Q: What are the target and the starting binder?

A: The target is a DUF6673 family protein from Anaerotignum, possibly one domain of it: MAGIKINTGVIRLEVDCDGVKDEISFNPNDVIFMENIYRLMSELEKKKKAYEETEQKLNANTGIDENGIPVNMKERLSLISDICFYIKGQIDEVFGVGTSKKLFGNANTLEMFEQFFDGITPYIQSARESKLSQYKNSASRNVML

The binder is an antibody Fv, numbered sequentially along each chain: VH: QVQLQESGPGLVAPSQSLSITCTVSGFDLFFYGVNWVRQPPGKGLEWLGMILLPILTSYNSALKSRLSISKDNSKSQVFLKMNSLHTDDTARYYCARSQHLAAAYWGQGTTVTVSS VL: DIVLTQSPASLSASVGETVTITCRASGNVNNYLAWYQQKQGKSPQLLVYYASNLADGVPSRFSGSGSGTQYSLKINSLQPDDFGSYYCQHSLGIRTFGGGTKLEIK

Folding the sequences together gives this model.
Amino acid sequence: MAGIKINTGVIRLEVDCDGVKDEISFNPNDVIFMENIYRLMSELEKKKKAYEETEQKLNANTGIDENGIPVNMKERLSLISDICFYIKGQIDEVFGVGTSKKLFGNANTLEMFEQFFDGITPYIQSARESKLSQYKNSASRNVML
Amino acid sequence: QVQLQESGPGLVAPSQSLSITCTVSGFDLFFYGVNWVRQPPGKGLEWLGMILLPILTSYNSALKSRLSISKDNSKSQVFLKMNSLHTDDTARYYCARSQHLAAAYWGQGTTVTVSS
Amino acid sequence: DIVLTQSPASLSASVGETVTITCRASGNVNNYLAWYQQKQGKSPQLLVYYASNLADGVPSRFSGSGSGTQYSLKINSLQPDDFGSYYCQHSLGIRTFGGGTKLEIK
């Protein structure tokens, strides 16, 4: 029987969160996906200033208790939690609802985001390099259409 | 063809600020983390910090109050700034691109001497 | 912060020998541990990542092992090109390097 095989460029990756295995998929050859990646970076840049201002205010209070723990430790932890919720929301917008749950479970650490972005960057970079090579556009290093 | 190259001032007086630029090519700085590492003469390696995403910048705990790492994706440059220099800050300074959560590609480094 | 203690600080060995360098972490680094080689006057080069994975182009006579707080780099059949300094580094959050091991060939 004759058939048509279509490969749009979907990448499927196994993820292992604390021994719990799952799978994510994304298509870095999809223009909409790449637009969403660039929008994620833009949104992170906007939020960076607000979080830096909050962190600066917390760091200006140098009070510590007799065990060397900052007197505003709860506020510092709340900031980390807020950053985690924000980044998880952005990941779900780009990769699909439920993705951050597969990746991170219920955890809220900054290290886990580094682990995720470090792991996917080669796949995104490879697809971007392939498109740049195909079109040979010297005017911009933005994603080409 | 991944390349990183550090450019710094060479000689700096104590109490002044250090600025070093890492210029990169062969990869998109937008998606990759970059580490800063230094090595005093005859000594071991010391991690200074890294930048990955706009809000995922981290620093060596002992040096955090004096360090700032930033980047300009459009220029393919990462910047290290260190304030309040001491003679102990004399070292070779490296930038290195992350891969596999490790410093996989290194620049040749630039020597900074802090001396009166 | 997690402190990495390398042993030995220096080591002399002959070509063809097998050597082992150890790295002990003050806390569990969950295999987020890398090994680097630095030859005299050169930049460091990544050898091993995630405790046991060889970086591209690294000869199979190098191997990393360990878990938790104890990690090792093993070099089988030493070659003249293997002498230099070796560093471990963890990447669980804030990075730290071990103190280094200088390997000299007799």

Q: Where do they meet?

A: On a mostly helical surface, where the target's nonpolar Ile37, Met41, Leu44, Ile87 and Phe117 come with charged residues such as Lys48, Glu114, Asp118 and Arg128. Every structure and outcome here is computed, not measured. Each step is compared with the running best, initially the starting design.

Q: Do heavy-chain Leu53→Phe and light-chain Arg95→Gly together strengthen or weaken the complex?

A: They are predicted to weaken it greatly, leaving no reliable pose. Leu53, in CDR-H2, lies against the target's Met41, Leu44 and Phe117, while Arg95, in CDR-L3, forms a salt bridge with target Glu114. A ring may crowd the first site, and glycine cannot make the bridge, but neither can be blamed separately.

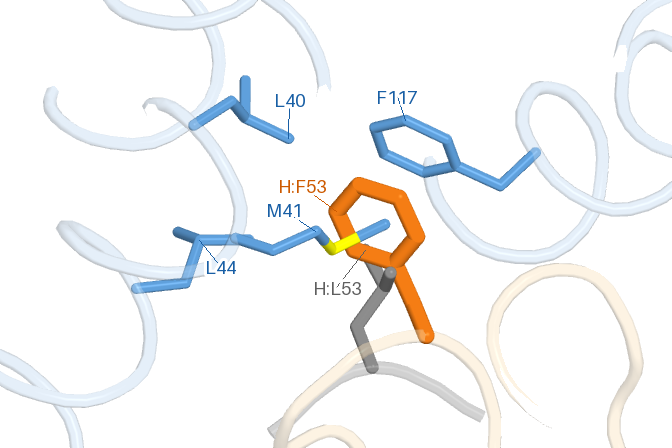
Heavy-chain Leu53→Phe laid onto the earlier pose, with the old side chain gray, the new one orange, and target Leu40, Met41, Leu44 and Phe117 blue. Only one of the repeated predictions is pictured each time, with dashes for its possible hydrogen bonds; the text counts only contacts that most of the models share.

Q: Say we engineer in heavy-chain Ile55→Trp. Gain, loss, or no real change in binding?

A: A large predicted loss. This CDR-H2 isoleucine nestles against the target's Lys48, Tyr51 and Ile87. With tryptophan no convincing complex forms, perhaps because its broad, rigid ring cannot fit a space suited to a compact side chain.

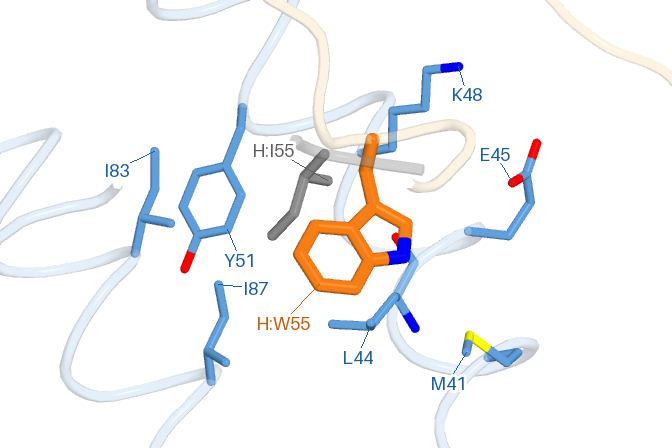
Heavy-chain Ile55→Trp laid onto the earlier pose, near target Lys48, Tyr51, Ile83 and Ile87.

Q: How would you characterise the impact of heavy-chain Phe31→His on the bound state?

A: The modelled bound state is severely destabilised, with no dependable placement. Phe31, in CDR-H1, contacts the target's Ile37, Met41, Thr121 and Ile124, and its backbone hydrogen-bonds to Thr121. Histidine keeps a ring, but a smaller, polar one that probably suits these greasy neighbours poorly.

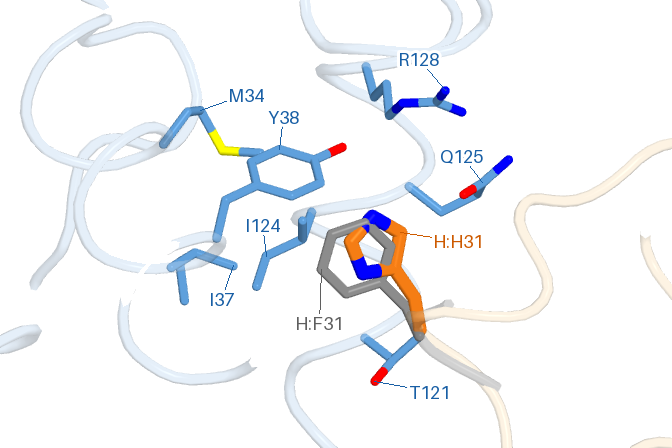
Heavy-chain Phe31→His laid onto the earlier pose, near target Ile37, Thr121 and Ile124.

Q: Could heavy-chain Gly26→Asn with Leu101→Phe weaken the interaction?

A: Yes, the prediction is much weaker, and the pose is uncertain. Gly26, in CDR-H1, only grazes the target's Glu129. Leu101, in CDR-H3, rests on target Glu114, Gln115 and Asp118, with a backbone hydrogen bond to Asp118. Phenylalanine could disrupt that fit, or losing glycine could strain CDR-H1; this step cannot distinguish them.

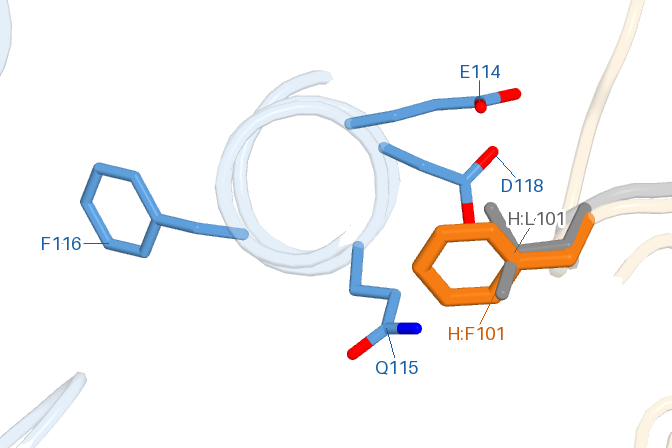
Heavy-chain Leu101→Phe laid onto the earlier pose, near target Glu114, Gln115 and Asp118.

Q: Does heavy-chain Leu52→Asp strengthen or weaken the complex?

A: It is expected to weaken it sharply. Leu52, in CDR-H2, leans on the target's Glu114, and the variant finds no trustworthy pose. Aspartate would replace nonpolar packing with a negative charge beside another, so repulsion is a plausible cause.

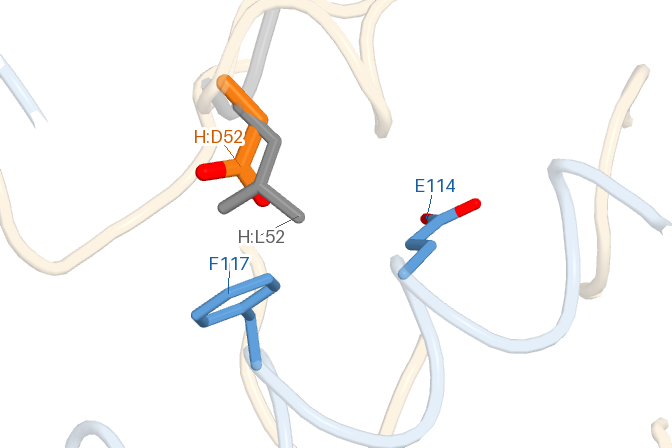
Heavy-chain Leu52→Asp laid onto the earlier pose, near target Glu114 and Phe117.

Q: Say we introduce heavy-chain Phe31→Tyr. Gain, loss, or no real change?

A: A large computed loss, again without a credible pose. Tyrosine adds only a hydroxyl to the ring that meets the target's Ile37, Met41 and Ile124. Together with histidine, this suggests that being aromatic is not enough and the site tolerates polar groups badly.

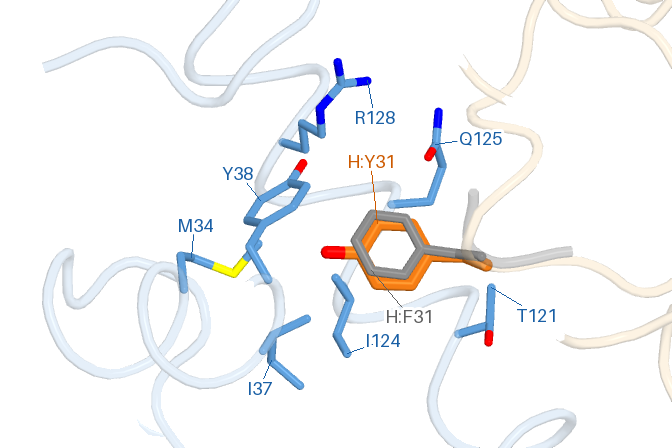
Heavy-chain Phe31→Tyr laid onto the earlier pose, near target Ile37, Thr121 and Ile124.

Q: What impact does heavy-chain Val34→Ile have on the bound state?

A: It is predicted to stabilise it, and this becomes the running best. Neither side chain at this CDR-H1 position steadily touches the target. Nearby, heavy-chain Phe30 gains contact with target Ile124 and Gln125, and heavy-chain Tyr32 with target Pro122, while heavy-chain Leu56 leaves target Phe113. The extra carbon may adjust how the loop is supported from behind.

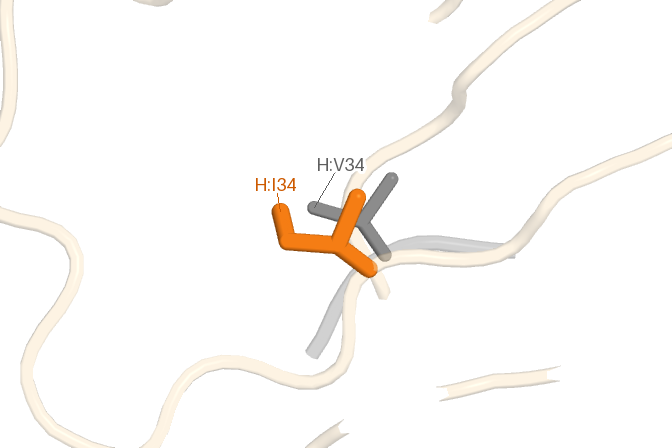
Heavy-chain Val34→Ile, with no target residue close enough to draw.

Q: Could heavy-chain Phe31→Val with light-chain Gly93→Glu weaken the interaction?

A: Yes, it likely weakens it a great deal. In the running best, Phe31 reaches the target's Ile37, Leu40, Met41, Phe117 and Ile124; valine meets only Thr121. In CDR-L3, Gly93 just brushes target Glu111, whereas glutamate presses a like charge against it. Both lost packing and repulsion could contribute.

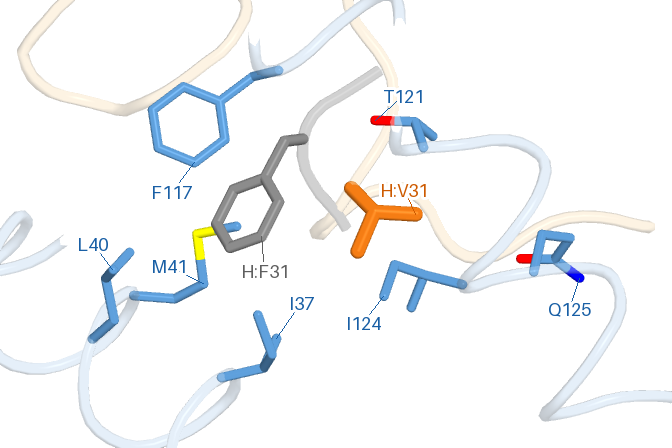
Heavy-chain Phe31→Val, with target Ile37, Leu40, Met41, Phe117, Thr121 and Ile124.

Q: Does heavy-chain Phe30→Leu strengthen or weaken the complex?

A: It weakens the modelled complex. This CDR-H1 ring spans the target's Ile37, Tyr38, Met41, Ile124, Gln125 and Arg128. Leucine keeps Tyr38 and Met41 and adds Glu45, but gives up the rest, while heavy-chain Phe31 slips from target Leu40 and Phe117. The larger ring may help seat the whole loop.

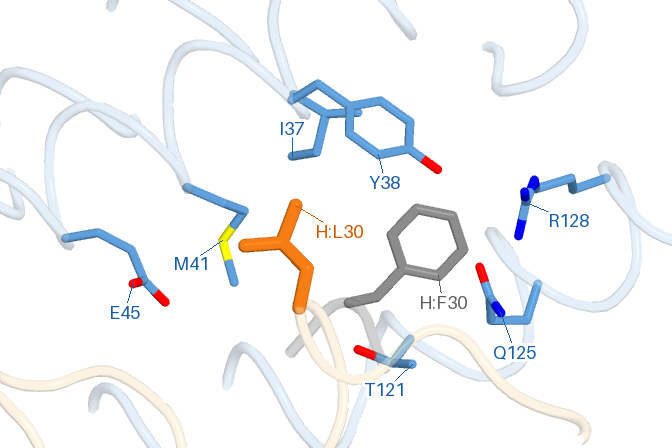
Heavy-chain Phe30→Leu, with target Ile37, Tyr38, Met41, Glu45 and Arg128.

Q: Say we make heavy-chain Ser98→Met. Gain, loss, or no real change?

A: A predicted loss. In CDR-H3, serine hardly reaches the target's Asp118, while methionine packs against it. Heavy-chain Phe30 also loses target Ile124, Gln125 and Arg128. A nonpolar group beside a carboxylate probably offers little, and its bulk may shift the binder.

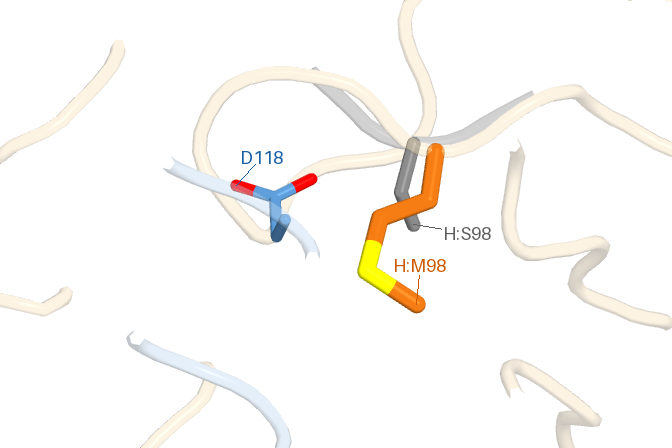
Heavy-chain Ser98→Met, with target Asp118.

Q: How do heavy-chain Leu53→Val and Leu56→Val together affect the bound state?

A: It is strongly destabilised in the prediction. Position 53 keeps the target's Phe117 but trades Leu44 for Met41. Position 56, also in CDR-H2, loses target Ile87 and Leu110 and has no lasting contact. Valine seems too short for this surface, though the cost cannot be assigned to either substitution alone.

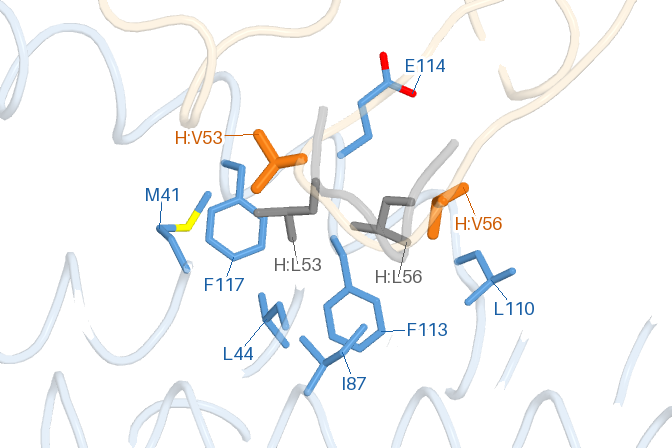
Heavy-chain Leu53→Val and Leu56→Val, with target Met41, Leu44, Ile87, Leu110 and Phe117.

Q: Could heavy-chain Leu29→His with Pro54→Val weaken the interaction?

A: Unlikely; they should strengthen it, and both join Ile34 in the running best. Position 29, in CDR-H1, has no steady target contact before or after. In CDR-H2, valine keeps proline's contacts with target Leu44 and Glu45 but drops Lys48. Heavy-chain Thr57 gains a hydrogen bond to target Glu55, and heavy-chain Phe30 moves onto target Leu44, leaving Tyr38, Ile124 and Gln125. The loops may settle differently, but neither substitution can take sole credit.

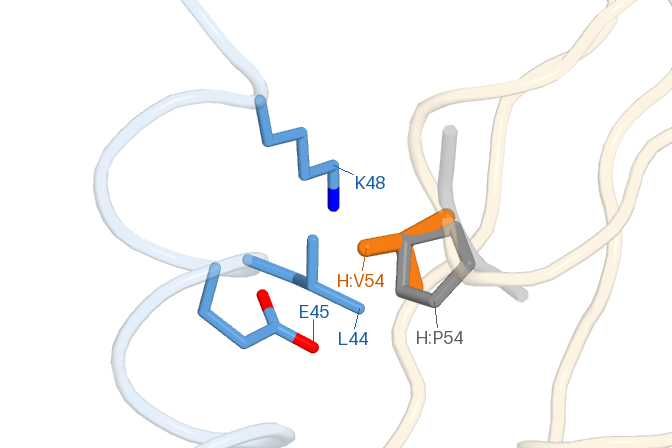
Heavy-chain Pro54→Val, with target Leu44, Glu45 and Lys48.

Q: Does heavy-chain His100→Arg strengthen or weaken the complex?

A: Neither, by prediction, so histidine stays. Both residues hydrogen-bond to the target's Asp118 through the CDR-H3 backbone, and arginine adds no salt bridge. A backbone contact can survive a change of side chain, which may explain the tolerance.

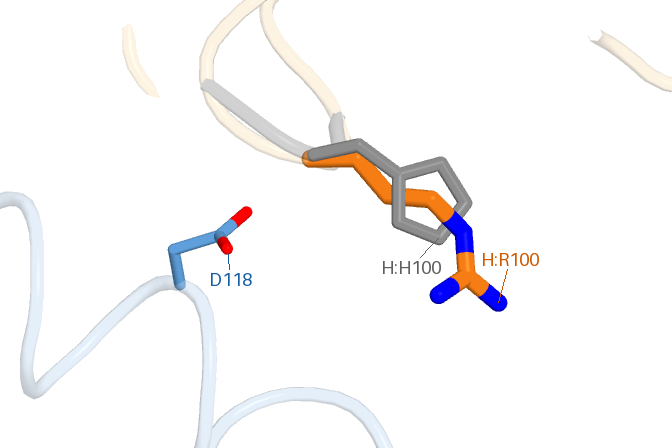
Heavy-chain His100→Arg, with target Asp118.

Q: Say we engineer in light-chain Ile94→Gly. Gain, loss, or no real change?

A: No real change is expected, and it is not kept. This CDR-L3 isoleucine has no regular target contact, and glycine only skims target Glu111. Heavy-chain Met50 and Leu52 gain packing on target Leu110, while heavy-chain Leu101 loses its hold on target Asp118. These shifts may roughly cancel.

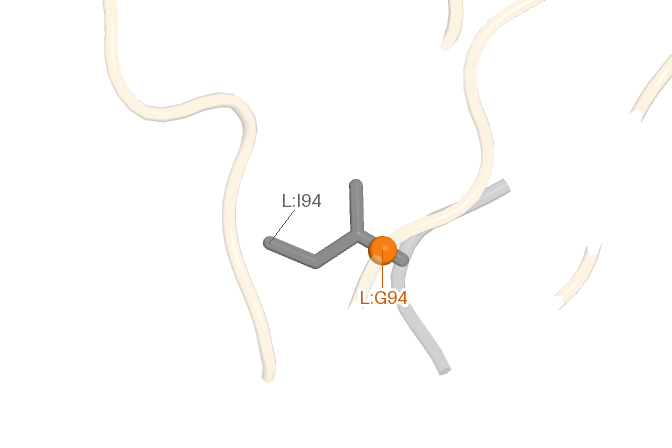
Light-chain Ile94→Gly, with no target residue close enough to draw.

Q: How would you characterise the impact of heavy-chain Val54→Ile?

A: The computed bound state is about as stable as before, so valine remains. Isoleucine keeps the target's Leu44 and Glu45 and also reaches Lys48. Proline touched Lys48 too, so that contact appears to matter little.

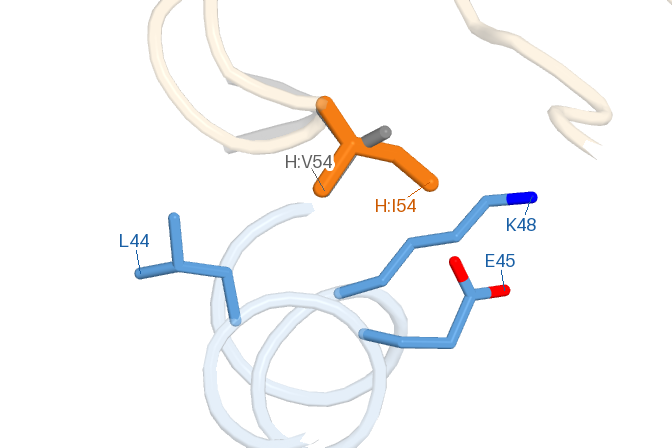
Heavy-chain Val54→Ile, with target Leu44, Glu45 and Lys48.

Q: Could light-chain Arg95→Lys weaken the interaction?

A: Unlikely; it is predicted to strengthen it, and becomes the running best. Lysine preserves the salt bridge to the target's Glu114, while light-chain Leu92 gains packing on target Glu111, Glu114 and Gln115. The smaller charged group may let CDR-L3 sit closer.

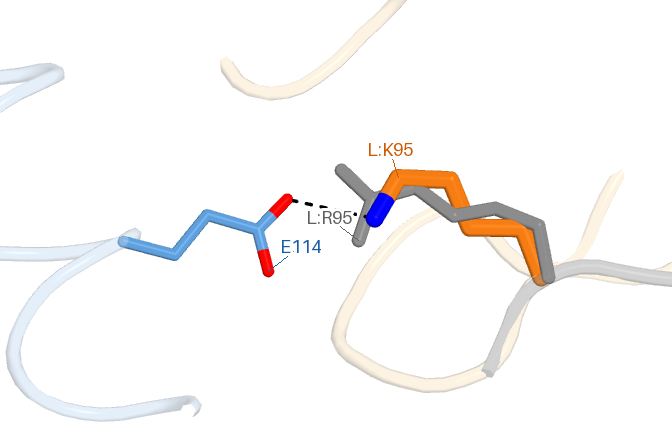
Light-chain Arg95→Lys, with target Glu114.

Q: Which design is best overall?

A: The one carrying heavy-chain Leu29→His, Val34→Ile and Pro54→Val with light-chain Arg95→Lys. It has a confidently modelled interface and is predicted to bind far better than the start.

Its sequence is: VH: QVQLQESGPGLVAPSQSLSITCTVSGFDHFFYGINWVRQPPGKGLEWLGMILLVILTSYNSALKSRLSISKDNSKSQVFLKMNSLHTDDTARYYCARSQHLAAAYWGQGTTVTVSS VL: DIVLTQSPASLSASVGETVTITCRASGNVNNYLAWYQQKQGKSPQLLVYYASNLADGVPSRFSGSGSGTQYSLKINSLQPDDFGSYYCQHSLGIKTFGGGTKLEIK

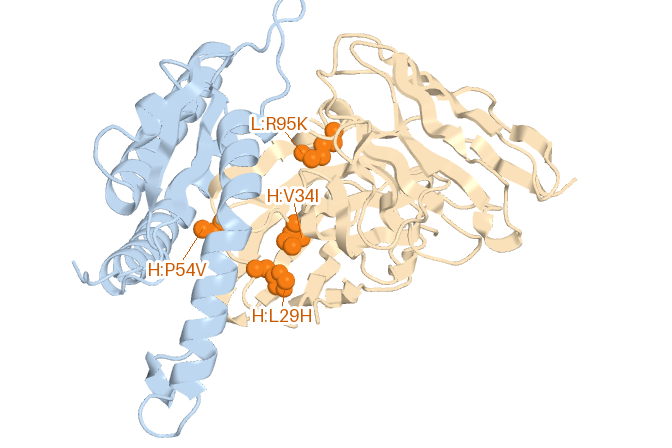
The whole final complex, with the target pale blue, the binder pale orange and the side chains that differ from the start as orange spheres.

Q: What does this target want from a binder?

A: The predictions favor well-fitted nonpolar side chains on its hydrophobic patch. That means heavy-chain Phe30 and Phe31 against the target's Ile37, Met41, Leu44 and Phe117, and heavy-chain Ile55 against target Tyr51 and Ile87. Leucine looks safest at heavy-chain 53, 56 and 101, though those were only changed in pairs, and valine or isoleucine serves at heavy-chain 54.

Around target Glu114, they favor leucine at heavy-chain 52 and a positive charge at light-chain 95, preferably lysine. Target Asp118 is held by the CDR-H3 backbone, with either histidine or arginine at heavy-chain 100. Behind the interface, heavy-chain Ile34 is preferred to valine.

They disfavor polar rings at heavy-chain 31, leucine at 30, tryptophan at 55 and methionine at 98. Acidic side chains also look best avoided beside target Glu114 and, less certainly, Glu111.